Mutating a minibinder against 2-C-methyl-D-erythritol 2,4-cyclodiphosphate synthase

Our target is bacterial 2-C-methyl-D-erythritol 2,4-cyclodiphosphate synthase.

The target sequence: MRIGQGFDSHQWDDDVSKPLILGGIEFDSDSSLKGHSDGDVIIHACIDSLLGAAGLGDIGMFFPDNDPAYKNVDSSELLKIVVSKLYDENWEVINVDCSVIAQRPKISLRKSEIERKLSKILNAPFSVKGKHPEGLETLNGVMCLAVSLIQERHE

The starting binder: GSVRERLFDAAMAVMRSPNHRRYFESDDPEDQKKAEQIKGAFRSYASGGVSDEEARELIKILRELQ

Folding the sequences together gives this model.
């Protein structure tokens, strides 16, 4: 068995031209997150943790954030690619556990939708927890830490 | 190894070549078609439903796009 950890963060963008996407789910928000992709810090941290667990590198090596191919990309499609790559490397996902640090939105209100969607893609349990930044009220964005456990297939 | 793994490698090789950036930013319909071929190859890889023959054909296309 191998563990990996992943991290991603994005600043708030007051430009409302893009939706707020977290864990593959659109949230009702008057703000979005800065970045070239859909800004989904939950999925990005998840991918980063899985690549790390498998010893395949990090999300930036697979999906550079300055590449026009990934402009406004649906990060759930990137996760499907990574899961397929893990399978080809003879890994299966055991679980992923995730903490989201943000003042908004309340992850708990959409927790089961996120977990259902990402568990289907992973073919394994995905857990997400929202954390208020407590005393770090100048946090101008969303941060996510993910931890993954993988094992060799047929073991 | 497998044809599936070769398909992934071919798609990633295109993404490492400088030409792919033009395909994704261009207003030229031929470049846009090439961008859609690259996207389609990744989708086929991720779905797991591509036959070896389809994957070999996609590999040939991707090699021309580098």
């Amino acid at each position: 068995m191998r563990i990996g950890q992943g991290f991603d963060s994005h600043q708030w963008d007051d430009d409302v031209s893009k939706p707020l996407i977290l864990g593959g789910i659109e949230f009702d928000s008057d703000s979005s997150l800065k970045g070239h992709s859909d800004g989904d810090v939950i999925i990005h941290a998840c991918i980063d943790s899985l690549l790390g667990a498998a010893g395949l590198g990090d999300i930036g090596m697979f999906f550079p954030d300055n590449d026009p191919a990934y402009k406004n990309v649906d990060s759930s499609e990137l996760l499907k690619i990574v899961v397929s790559k893990l399978y080809d490397e003879n890994w299966e996902v055991i679980n992923v556990d995730c903490s989201v640090i943000a003042q908004r939105p309340k992850i708990s209100l959409r927790k089961s939708e996120i977990e259902r969607k990402l568990s289907k893609i992973l073919n394994a349990p995905f857990s997400v927890k929202g954390k208020h930044p407590e005393g770090l009220e100048t946090l101008n964005g969303v941060m996510c830490l993910a931890v993954s456990l993988i094992q060799e297939r047929h073991e | 190894g497998s044809v599936r793994e070769r398909l992934f490698d071919a798609a990633m090789a295109v993404m490492r070549s400088p030409n792919h950036r033009r395909y994704f930013e261009s207003d030229d319909p031929e470049d846009q078609k090439k961008a859609e071929q690259i996207k389609g190859a990744f989708r086929s890889y991720a779905s797991g439903g591509v036959s070896d023959e389809e994957a070999r054909e996609l590999i040939k296309i991707l090699r021309e796009l580098q």

Every structure and binding outcome here is a computed prediction, and none comes from an assay.

We begin with F42I, in the binder's third helix, where Phe42 rests against the target's Ile81. With F42I, the binder is predicted to bind much less avidly. Isoleucine still reaches Ile81, but the binder's Tyr45 loses its contact there, while its Met15 picks up the target's Ala69. Perhaps this spot needs a broader side chain. The starting design remains our incumbent, the best so far.

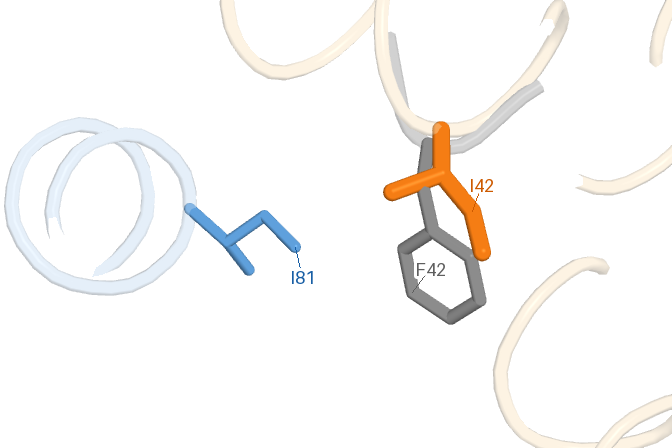
F42I beside target Ile81, with the old side chain gray, the new one orange and target residues blue. Dashes in these pictures mark polar contacts in a single prediction; the text counts only contacts that most of the models share.

Now F8D, in the first helix, where Phe8 lies against the target's Phe62 and Lys85. The F8D variant shows far poorer predicted binding, and cannot be placed reliably on the target. Aspartate might seem a partner for lysine, but a short, charged group probably cannot replace a ring's nonpolar packing.

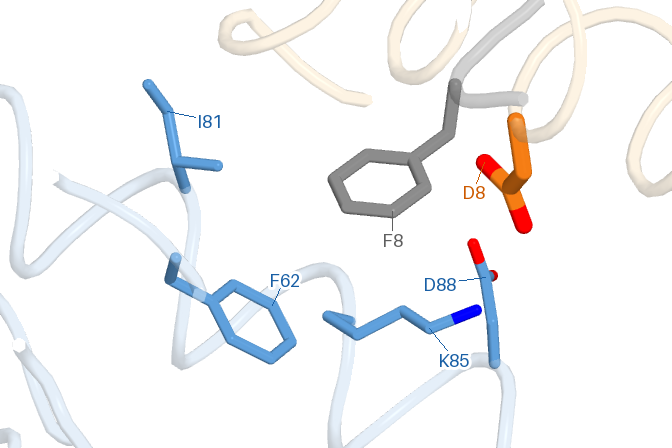
F8D laid onto the incumbent's pose, with target Phe62, Ile81, Lys85 and Asp88.

In the second helix we try H20V. His20 touches and hydrogen-bonds to Asp67, in a target loop. H20V is predicted to be highly unfavorable for binding. No dependable binding position emerges, plausibly because valine has nothing to donate to a carboxylate.

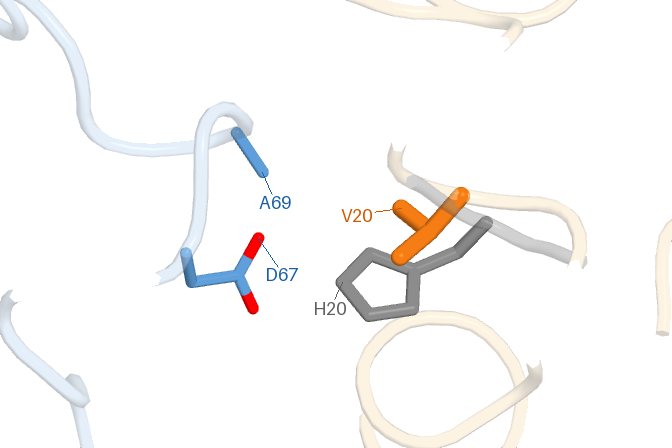
H20V with target Asp67 and Ala69.

F8A trims away the ring that meets the target's Phe62 and Lys85. With F8A, the binder is expected to bind far less avidly. Its placement is uncertain here too. Alanine brings no charge, so losing the ring's surface seems enough to do the damage.

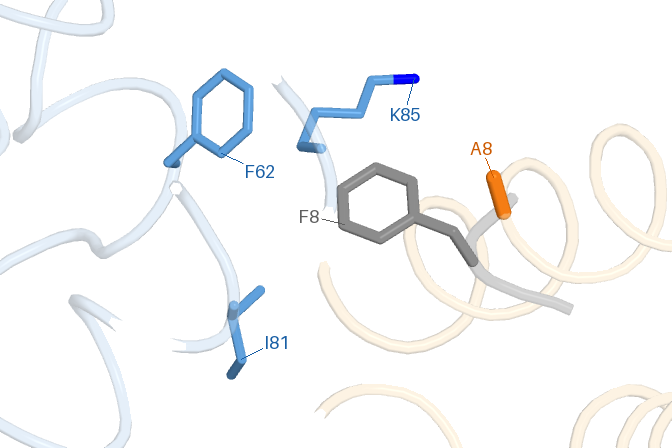
F8A laid onto the incumbent's pose, with target Phe62, Ile81 and Lys85.

Consider R21F. The binder's Arg21 hydrogen-bonds to the backbone of the target's Asn66 and leans on Pro68. The R21F variant shows much poorer computed binding, with no trustworthy arrangement of the complex. A ring could stack on proline, but cannot supply that hydrogen bond, which may be the important part.

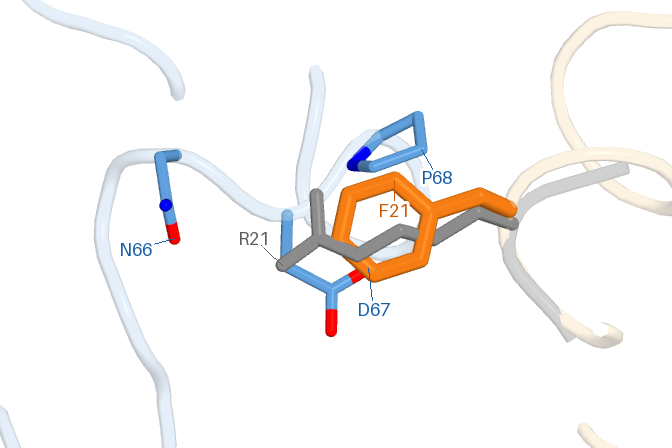
R21F with target Asn66, Asp67 and Pro68.

H20R puts a positive side chain in place of the histidine bonded to the target's Asp67. H20R is strongly unfavorable for predicted binding. You might expect a salt bridge, yet the binder finds no reliable position. Histidine's compact shape presumably matters along with its hydrogen bonding.

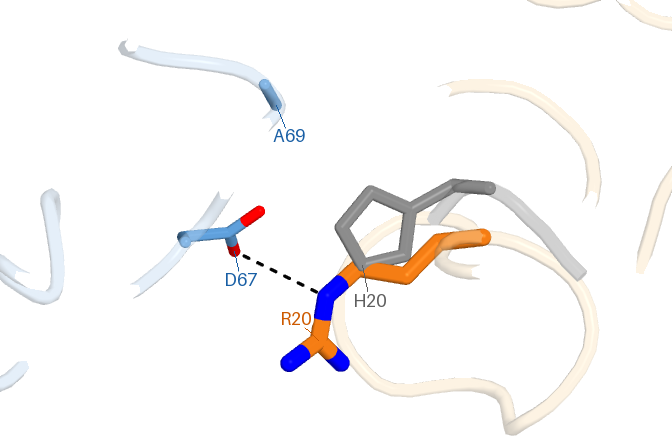
H20R with target Asp67 and Ala69.

Along the same helix, E25A shortens a glutamate that touches the target's Pro68. With E25A, the binder is predicted to bind less avidly. Alanine keeps that contact, although the binder's Tyr45 slips off the target's Ile81. The local contacts don't explain the decline.

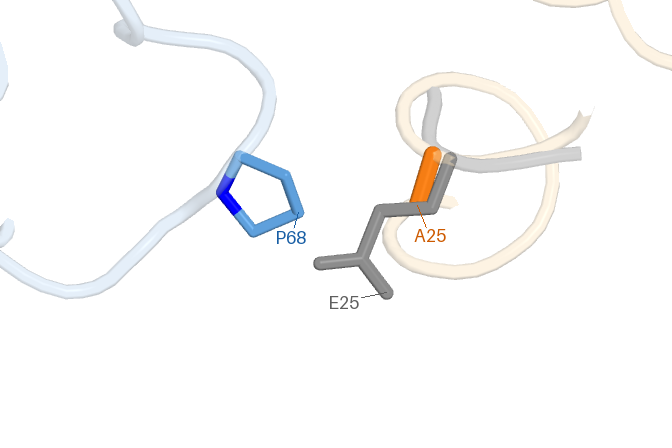
E25A with target Pro68.

Next door is F24V, replacing a binder ring that covers the target's Pro68 and Ala69. The F24V variant shows far poorer predicted binding. Valine reaches only Ala69. The binder's His20 lets go of Asp67, and its Arg21 loses the bond to Asn66. New contacts form, from binder Met12, Arg16 and Tyr45 to target Phe62, the Met61 backbone and Lys85, respectively, but don't compensate. I suspect the ring helps seat the whole second helix.

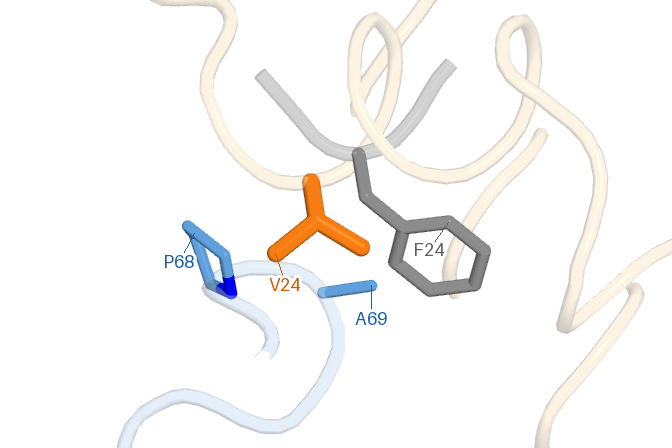
F24V with target Pro68 and Ala69.

E25I offers the target's Pro68 a hydrophobic neighbor in place of glutamate. E25I is computed to be very unfavorable for binding. The proline contact survives, so again the contacts give no answer. Glutamate's charge may be useful, and isoleucine's branching may also sit poorly in a helix.

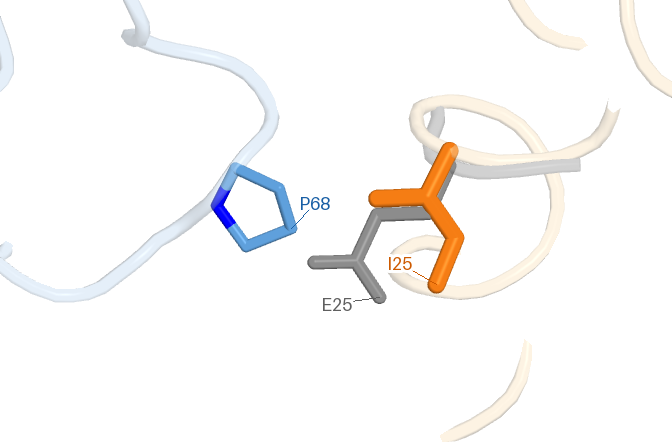
E25I with target Pro68.

H20A removes the imidazole that bonds to the target's Asp67. With H20A, the binder is expected to bind much less avidly. Alanine makes no lasting contact. The binder's Met15 gains Ala69 and its Arg16 bonds to the Met61 backbone, while its Tyr45 loses a hydrogen bond to the Ser84 backbone. The interface appears to shift without its histidine anchor.

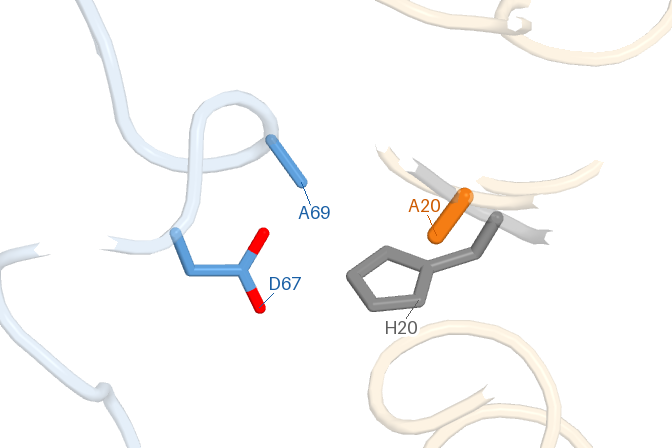
H20A with target Asp67 and Ala69.

With F24I, we swap the ring on the target's Pro68 and Ala69 for a chain slightly longer than valine. The F24I variant shows much poorer modelled binding, and its position on the target is unresolved. Hydrophobicity alone apparently falls short here.

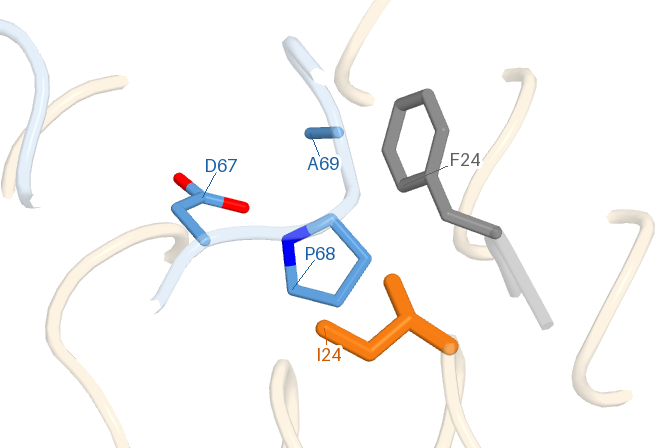
F24I with target Asp67, Pro68 and Ala69.

F24L replaces that same ring over Pro68 and Ala69 with leucine, a good helix former. F24L is predicted to be highly unfavorable, again without a credible binding position. Since valine, isoleucine and leucine all fare badly, the proline probably needs a broad aromatic face.

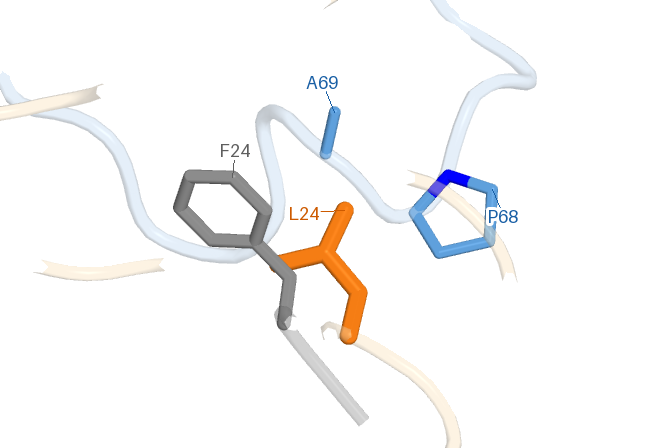
F24L with target Pro68 and Ala69.

Back in the first helix, R4K changes the arginine that forms a salt bridge with the target's Asp88. With R4K, the binder is predicted to bind about as before. Lysine keeps the bridge, and the binder's Tyr45 adds contact with Lys85 and a hydrogen bond from its own backbone to Ser84. Either positive residue seems to serve, and the incumbent keeps arginine.

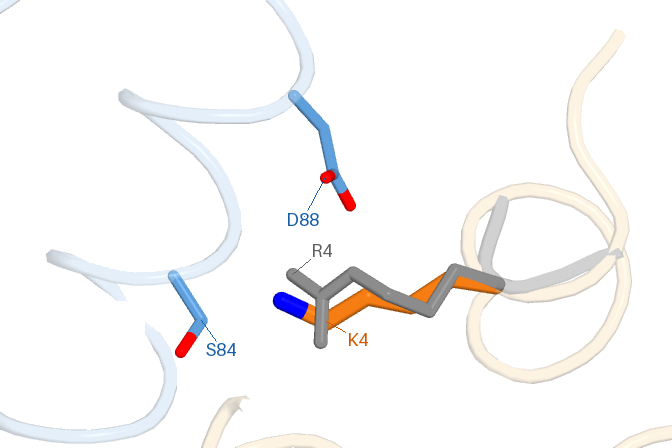
R4K with target Ser84 and Asp88.

H20S offers the target's Asp67 a hydroxyl in place of its histidine partner. The H20S variant shows far poorer predicted binding, with no settled placement. Serine can donate a hydrogen bond, but is probably too short. Histidine seems to combine reach, shape and polarity as none of these replacements does.

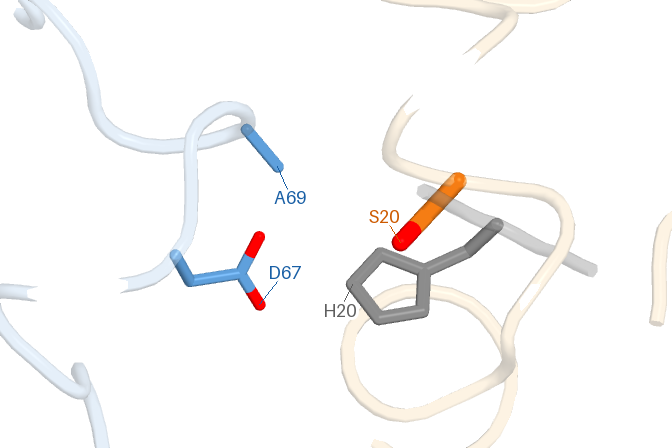
H20S with target Asp67 and Ala69.

E5K reverses a charge in the first helix, where Glu5 touches the target's Asp88 and sits near Glu89. E5K is favorable for predicted binding. Lysine still touches Asp88, and the binder's Arg4 now packs against that residue too. Lys5 forms no salt bridge, so the likely benefit is relief of repulsion beside an acidic patch. This variant becomes the incumbent.

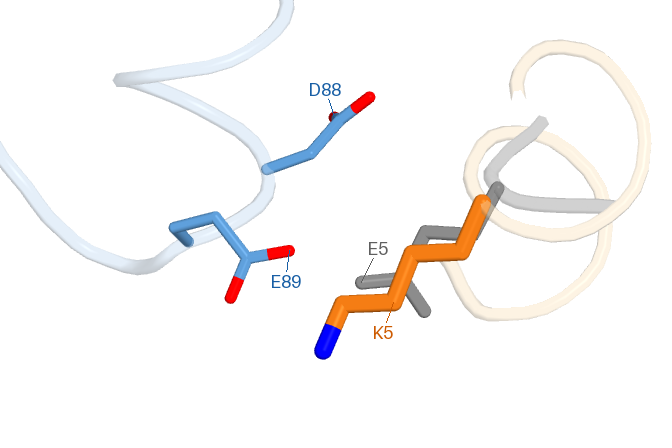
E5K with target Asp88 and Glu89.

On that background, F42W enlarges the ring resting on the target's Ile81. With F42W, the binder is predicted to bind more avidly than the incumbent. Tryptophan has the same partner, so the contacts alone don't show why. A wider ring may cover Ile81 better, which would fit the loss with isoleucine. We carry Trp42 forward alongside Lys5.

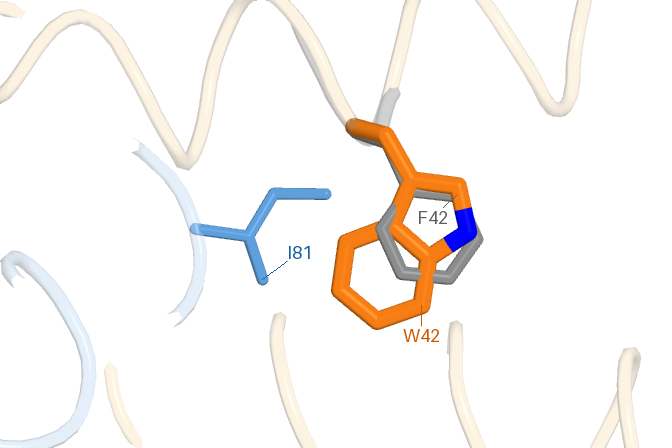
F42W with target Ile81.

In this new incumbent, F8R replaces the ring against the target's Phe62 and Lys85. The F8R variant shows much poorer computed binding, and cannot be positioned with any certainty. Arginine may be repelled by Lys85, but taken with aspartate and alanine, the simplest reading is that the ring itself is missed. The incumbent stands.

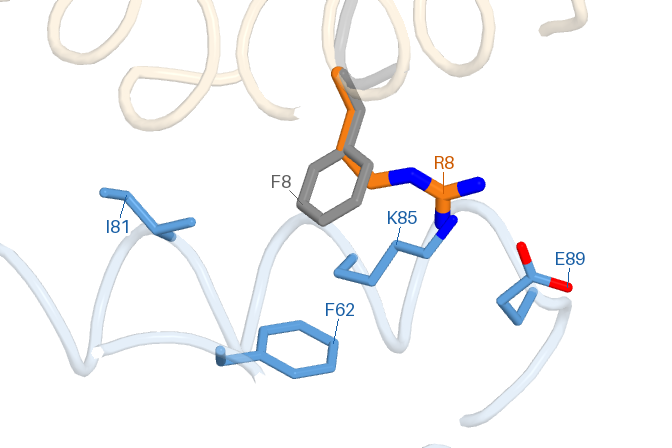
F8R laid onto the incumbent's pose, with target Phe62, Ile81, Lys85 and Glu89.

The best design overall is therefore E5K/F42W, with a confidently modelled interface and far better predicted binding than the start.

Its sequence: GSVRKRLFDAAMAVMRSPNHRRYFESDDPEDQKKAEQIKGAWRSYASGGVSDEEARELIKILRELQ

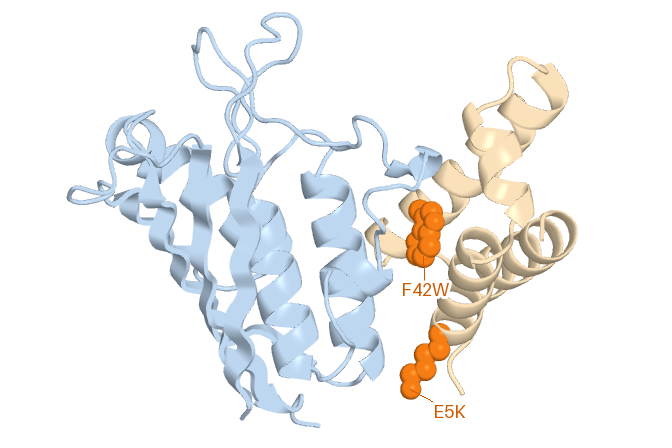
The final complex, target pale blue and binder pale orange, with the mutated side chains Lys5 and Trp42 as orange spheres.

So what does this target want? The predictions favor aromatic rings on its nonpolar surfaces: the binder's Phe8 against Phe62 and Lys85, Phe24 over Pro68 and Ala69, and tryptophan at 42 on Ile81. At the target's loop, they favor His20 for Asp67 and Arg21 for the Asn66 backbone, with Glu25 retained beside Pro68. Near the target's Asp88 and Glu89, they favor positive charge: arginine or lysine at binder position 4, and lysine at 5.

The binder's Met15 meets Tyr70, its Ala46 meets Lys80, Ile81 and Ser84, and its Tyr45 packs and hydrogen-bonds along the helix from Ile81 to Asp88. These were never mutated, so their preferences remain open.

The predictions argue against trading the rings for aliphatic residues, putting either charge at position 8, replacing His20, making positions 21 or 25 nonpolar, and leaving an acid at 5 facing the target's acidic patch.